Client: My target is 1-phosphofructokinase from Enterobacteriaceae, or rather this portion of it: MSRRVATITLNPAYDLVGFCPEIERGEVNLVKTTGLHAAGKGINVAKVLKDLGIDVTVGGFLGKDNQDGFQQLFSELGIANRFQVVQGRTRINVKLTEKDGEVTDFNFSGFEVTPADWERFCD

My starting design is an 83-residue minibinder: SRTDRDRRNARVLTFNALPGRYVRVYFEPRTLRVYFVHFEGRDYPADPDANPLVYRFPGFDLYIYHDDEDPADPFVVFVIVWR

A model of the two together, with the target as the first chain:
Amino acid sequence: MSRRVATITLNPAYDLVGFCPEIERGEVNLVKTTGLHAAGKGINVAKVLKDLGIDVTVGGFLGKDNQDGFQQLFSELGIANRFQVVQGRTRINVKLTEKDGEVTDFNFSGFEVTPADWERFCD
Amino acid sequence: SRTDRDRRNARVLTFNALPGRYVRVYFEPRTLRVYFVHFEGRDYPADPDANPLVYRFPGFDLYIYHDDEDPADPFVVFVIVWR
């Protein structure tokens, strides 16, 4: 029995994680960066399956302007990459932790996928 | 009809599961929830209570795992198993 898995991540993101002791609306807030990661739940699943020795291909859409983080990740892990590159940039999710442990998310928009982009995705 | 409305509102992913034989997944673009799967002229509905969705076709099975716990980052995993 042959097993192949494809994971489809249609709206991947970079996670920019930081610490801000107390977020103040309307003010300049200084944030200590604690991480910046190429991310997506489907990509995380692909990492696990690859680590288990399963034949995995990843796909979806990546923004042209900031794609390098994902390309490098897939190359380093040896994961077959079938992502379609579209105009624009992949969105960035900002995640800020305050001193009381509360997490606030600021999710920036990214690229938009055209109907033609959807229909070209064949494996 | 509701089926016609779903087709108009859907986005489509196409898999070439066997040479020249395509499986098409129709889904809602915001949530990635599957409306139905189309294969060789027939629509196979999505069971709203099932995860994964399982479709058994001649020559292969298709499993569709869906996760929308975070509405900003839904994902699907497709598993193809050949016989």

Where does it sit?

Consultant: Its last strand lies along the target strand from R4 to I8, with further contacts at target L10, K41, R91 and W118. The structures and outcomes here are all computed, with no binding measured.

Client: Each candidate makes swaps in the working design, meaning the best binder so far. How would you characterise V77Y?

Consultant: Greatly improved predicted binding, so it becomes the working design. On the binder's last strand, V77 rests against target T7 and V45. Tyrosine instead reaches K41 and G42, and its ring may cover that part of the target helix better.

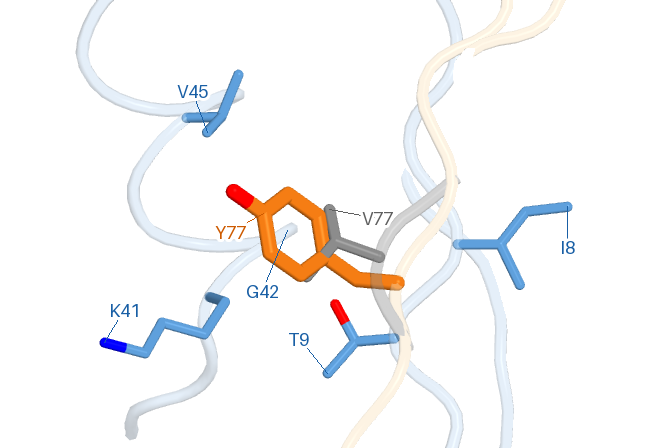
V77Y near target I8, K41, G42 and V45, with the old side chain overlaid in gray, the new one orange and target residues blue. Here and below, any dashes link polar atoms that lie close in one sampled model; the discussion ignores those that don't recur across predictions.

Client: Is V79W enhancing, neutral or detrimental for affinity?

Consultant: Strongly detrimental in the prediction, so V79 stays. This last-strand valine sits against target T7, whereas tryptophan meets V5. The binder shifts, and its I80 and V81 lose their packing against target A6 and V5, suggesting the ring is too bulky.

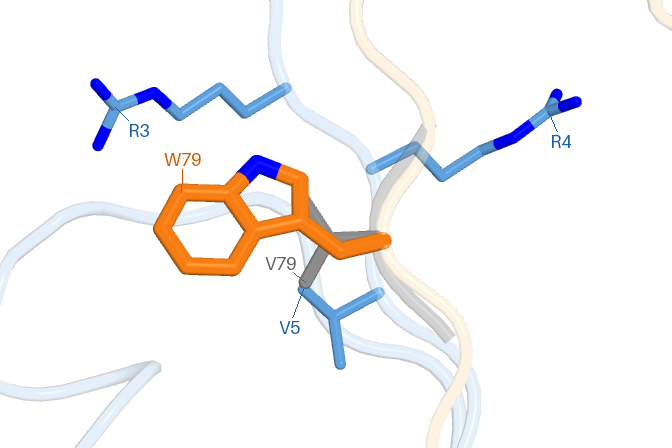
V79W near target R3, R4 and V5, with the old binder overlaid on the new pose.

Client: Does Y77I outperform the working design?

Consultant: No, it is predicted to bind far more weakly, and Y77 stays. Isoleucine still touches target K41 and G42, and binder D67 even gains a salt bridge to K41, so the contacts don't explain the drop.

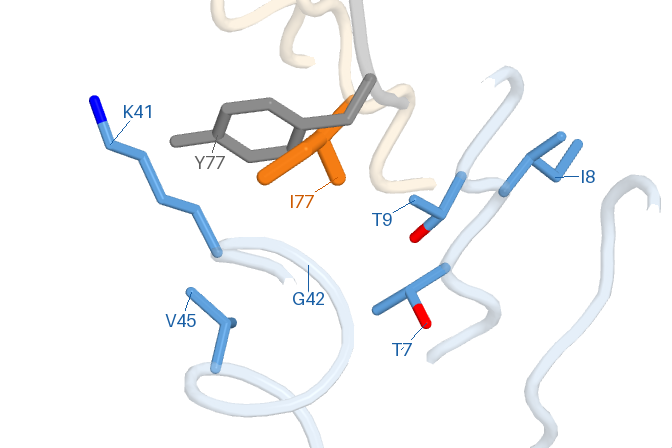
Y77I beside target T7, K41, G42 and V45.

Client: Would V12Q with V79D hurt the binder's grip?

Consultant: Yes, modelled binding weakens sharply, and neither is kept. Position 12, on the first strand, only grazes the target either way. D79 trades target T7 for V5 and a salt bridge to R3. The binder shifts, gaining contact with target V45, while its F15, V76 and V81 lose their packing. The charge may pull the strand out of place, though the swaps aren't separated.

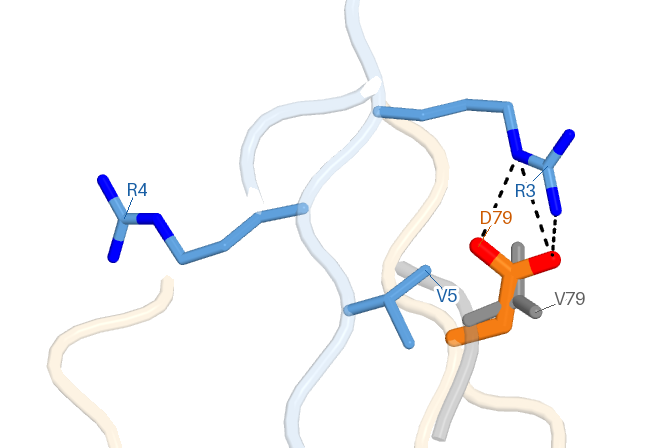
V79D near target R3, R4 and V5, with the old binder overlaid on the new pose.

Client: Hypothetically, would W82F make binding worse or better?

Consultant: Neither, by prediction, so W82 stays. Both aromatics lie against target R4, V5 and A6, and both keep a backbone hydrogen bond to R4, which needs no particular side chain.

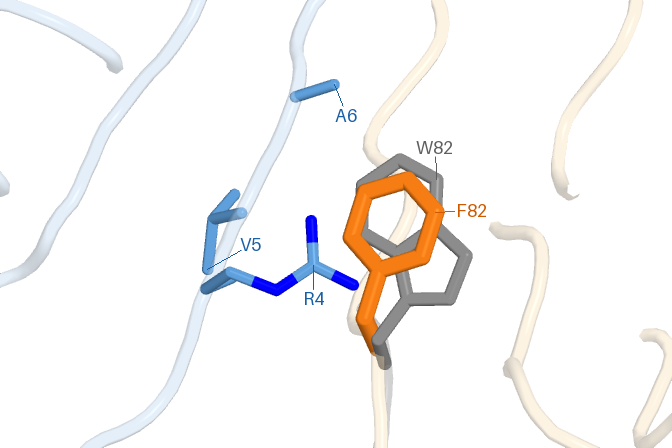
W82F against target R4, V5 and A6.

Client: How does binding fare with L13Q and V76E?

Consultant: It is predicted to be impaired, and both are dropped. On the first strand, Q13 keeps target L10 and adds F121. In the loop, V76 rests on target L10, which E76 only skims. Polar groups probably suit this greasy patch poorly, but either swap could be responsible.

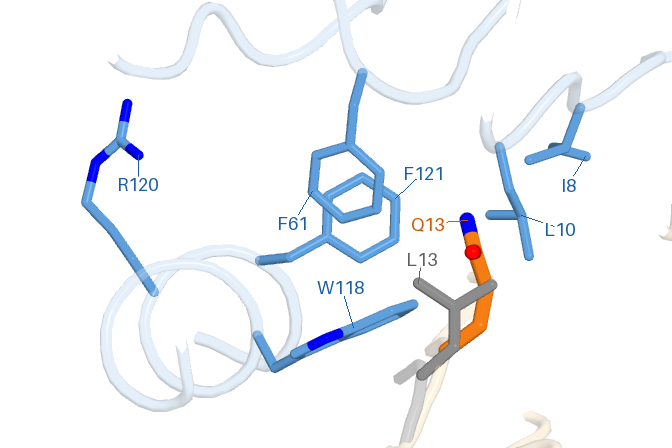
L13Q among target I8, L10, W118 and F121.

Client: How would you classify V12I with F27M?

Consultant: Enhancing for predicted affinity, so both join the working design. Position 12 still only brushes target W118. On the second strand, F27 touches target L10 and W118, while M27 keeps just W118. Flexible methionine may fit that ring more comfortably, though this pair alone can't assign credit.

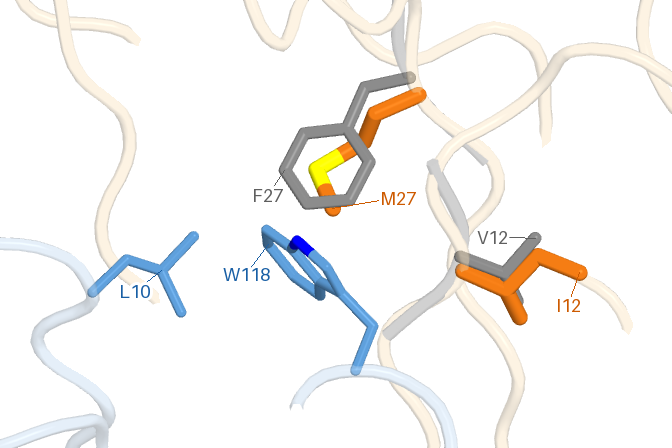
V12I and F27M near target L10 and W118.

Client: Does F75D with V76P outperform that design?

Consultant: Yes, it is predicted to bind better, and both loop swaps carry forward. F75 and V76 lean on target K41 and L10, whereas D75 and P76 hardly reach N11 and L10. Nearby, however, binder D70 gains a salt bridge to target K41, D73 settles against that lysine, and A72's backbone hydrogen-bonds to target R91. Proline's stiffness and the added acid may together arrange the loop for these basic residues.

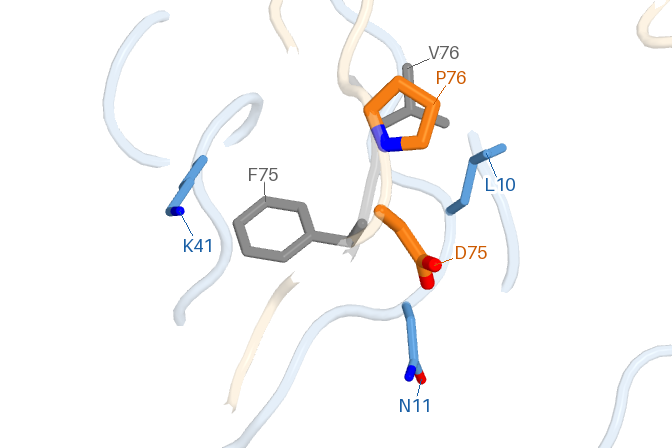
F75D and V76P near target L10, N11 and K41.

Client: Would E28D with F78L loosen the grip?

Consultant: No, binding is expected to hold steady, and neither is adopted. Binder position 28 has no lasting target contact either way. On the last strand, L78 loses target L10 but preserves the packing and backbone hydrogen bond with I8, which may be enough.

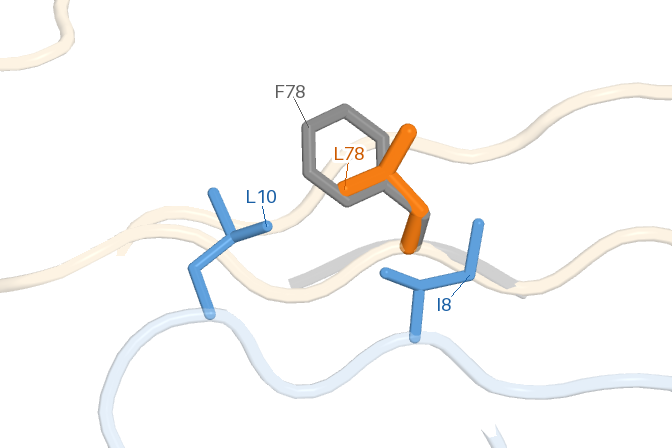
F78L beside target I8 and L10.

Client: Would Y22M with D67E bind worse or better?

Consultant: Neither, as modelled, so the working design stands. M22, on the second strand, gives up tyrosine's contact with target C122, and loop residue E67 loses aspartate's salt bridge to target K41. Both contacts appear dispensable here.

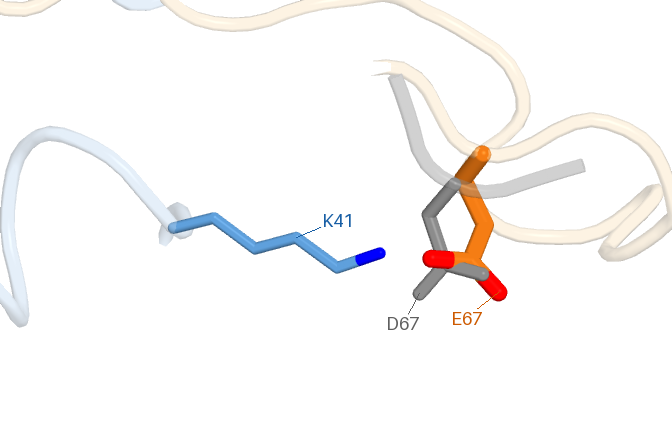
D67E near target K41.

Client: How would you characterise the reversal I12V?

Consultant: Unchanged predicted binding, and I12 stays. Both side chains merely brush target W118. Since valine does as well with M27 present, F27M probably accounts for that pair's earlier gain.

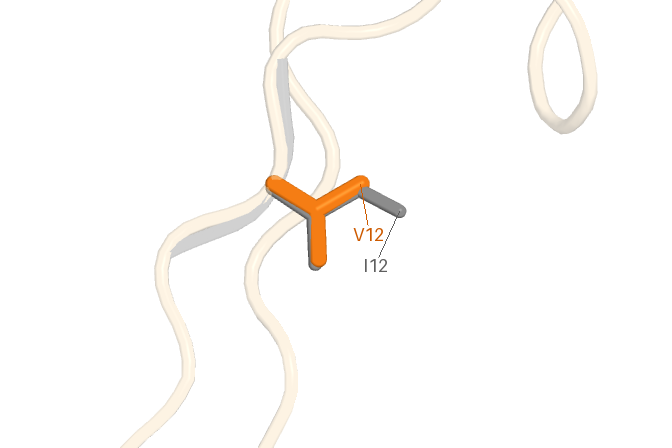
I12V, with no target residue close enough to draw.

Client: Is D73E with Y77V enhancing, neutral or detrimental?

Consultant: Neutral for computed affinity, so neither is kept. V77 retains target K41 but loses G42. In the loop, E73 gives up the salt bridge to target R91 but touches G40 and hydrogen-bonds with K41. Those bonds may offset losing the ring, or the remodelled loop may make it less important.

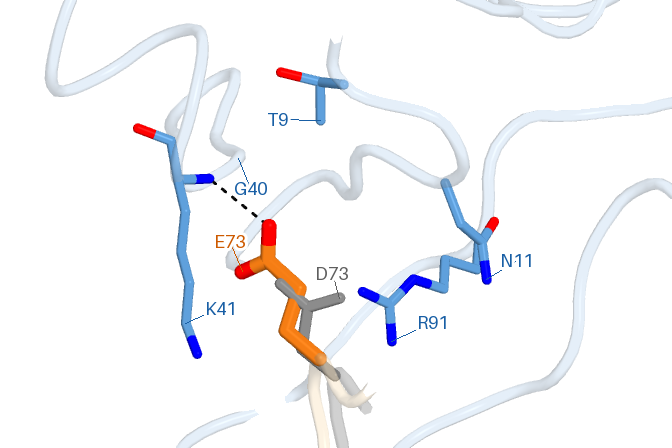
D73E among target N11, G40, K41 and R91.

Client: Does I12M beat the working design?

Consultant: No, they are predicted to bind alike, so I12 remains. Even the longer methionine scarcely reaches target W118, as fits a position on the interface's fringe.

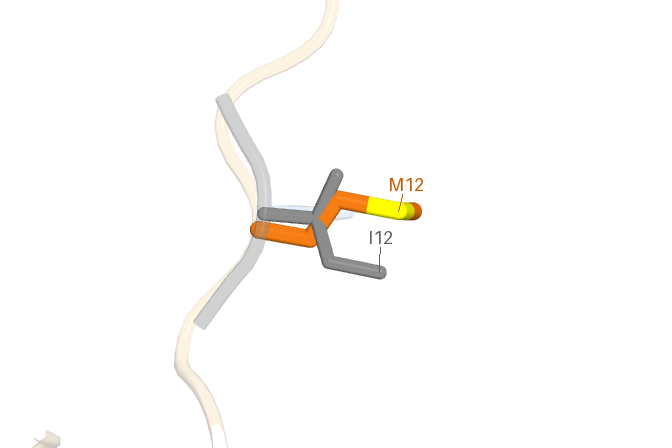
I12M, with no target residue near enough to show.

Client: Would D75N with V79Y hurt the grip?

Consultant: Yes, predicted binding weakens, and both are dropped. N75 moves from grazing target N11 to resting on L10, and Y79 adds target V45 to T7. But binder D70 and D73 lose their hold on target K41, and binder F15 leaves target I8. Lost loop charge, extra strand bulk or both could be the cause.

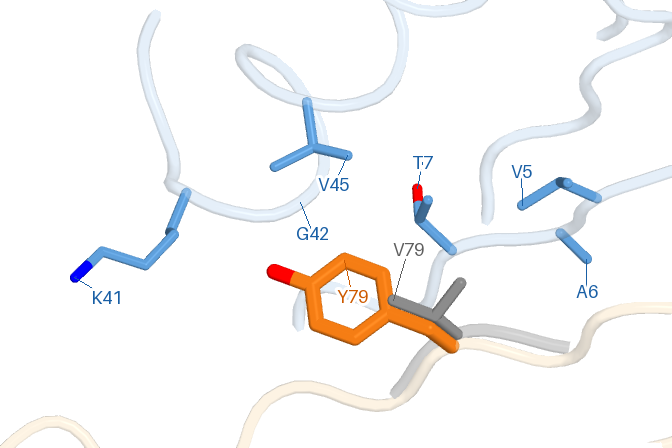
V79Y near target V5, T7, K41 and V45.

Client: Would T14M with A72Q make binding worse or better?

Consultant: Neither, in the prediction, and neither is kept. First-strand M14 meets target C122 more fully than threonine does. Loop residue Q72 keeps its backbone bond to target R91, adds hydrogen bonds to K95 and D105, and touches N107. Such polar bonds may simply replace bonds to water.

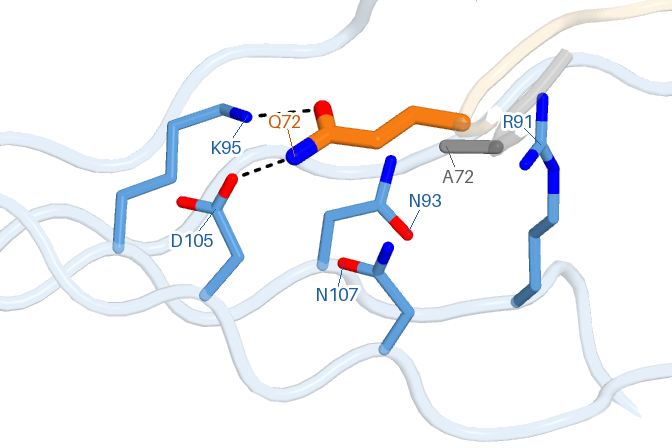
A72Q among target R91, K95, D105 and N107.

Client: What is the binding outcome of Y77F?

Consultant: Unchanged, as computed, so Y77 stays. Phenylalanine still covers target K41 and G42 and adds V45, suggesting that tyrosine's hydroxyl contributes little.

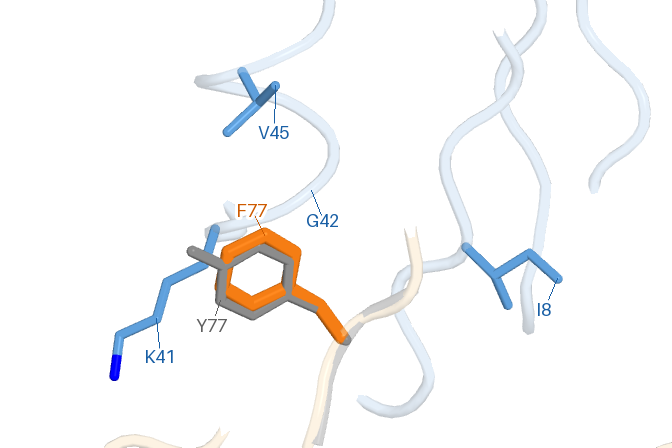
Y77F beside target I8, K41, G42 and V45.

Client: How would you classify F78L with I80V?

Consultant: Neutral for predicted affinity, and neither is adopted. L78 touches target I8 and L10 as phenylalanine does, while the shorter V80 loses isoleucine's packing against target A6 and I8. Both keep their backbone hydrogen bonds, so strand pairing may cushion the trimming.

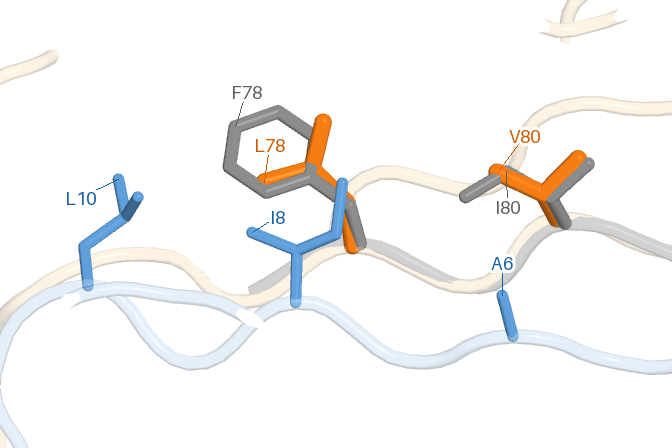
F78L and I80V along target A6, I8 and L10.

Client: Which design comes out best overall?

Consultant: The one carrying V12I, F27M, F75D, V76P and V77Y. It has a confidently modelled interface and is predicted to bind far better than the start: SRTDRDRRNARILTFNALPGRYVRVYMEPRTLRVYFVHFEGRDYPADPDANPLVYRFPGFDLYIYHDDEDPADPDPYFVIVWR

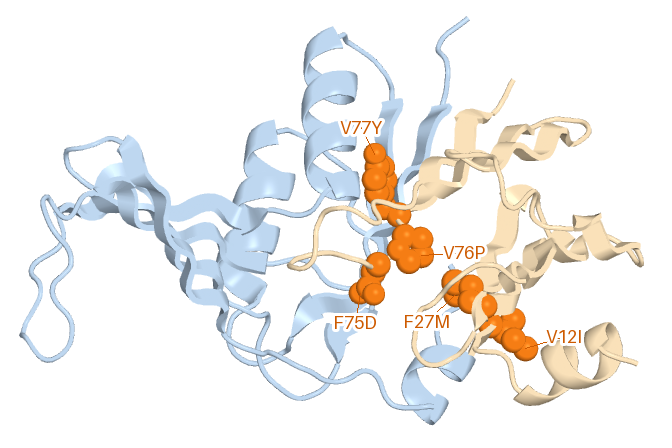
The final complex, with the target pale blue, the binder pale orange and side chains that differ from the start as orange spheres.

Client: So what does this target want from a binder?

Consultant: The predictions favor a strand whose positions 78, 80 and 82 pair backbone to backbone with target I8, A6 and R4, carrying hydrophobic side chains with some latitude in size. Binder position 79 does best as a small valine against target T7. At 77, they favor an aromatic ring over target K41 and G42, although valine is tolerated alongside E73 in the remodelled loop.

Around that strand, they favor nonpolar L13 and M27 at the target's hydrophobic patch around W118, and an acidic loop containing D75 and P76 near target K41 and R91. Binder position 12 accepts valine, isoleucine or methionine.

They argue against tryptophan at binder position 79 and, from paired swaps only, against tyrosine or aspartate there and polar residues at 13 and 76. A new contact is unlikely to improve predicted binding if it costs the strand its packing or the loop its hold on target K41.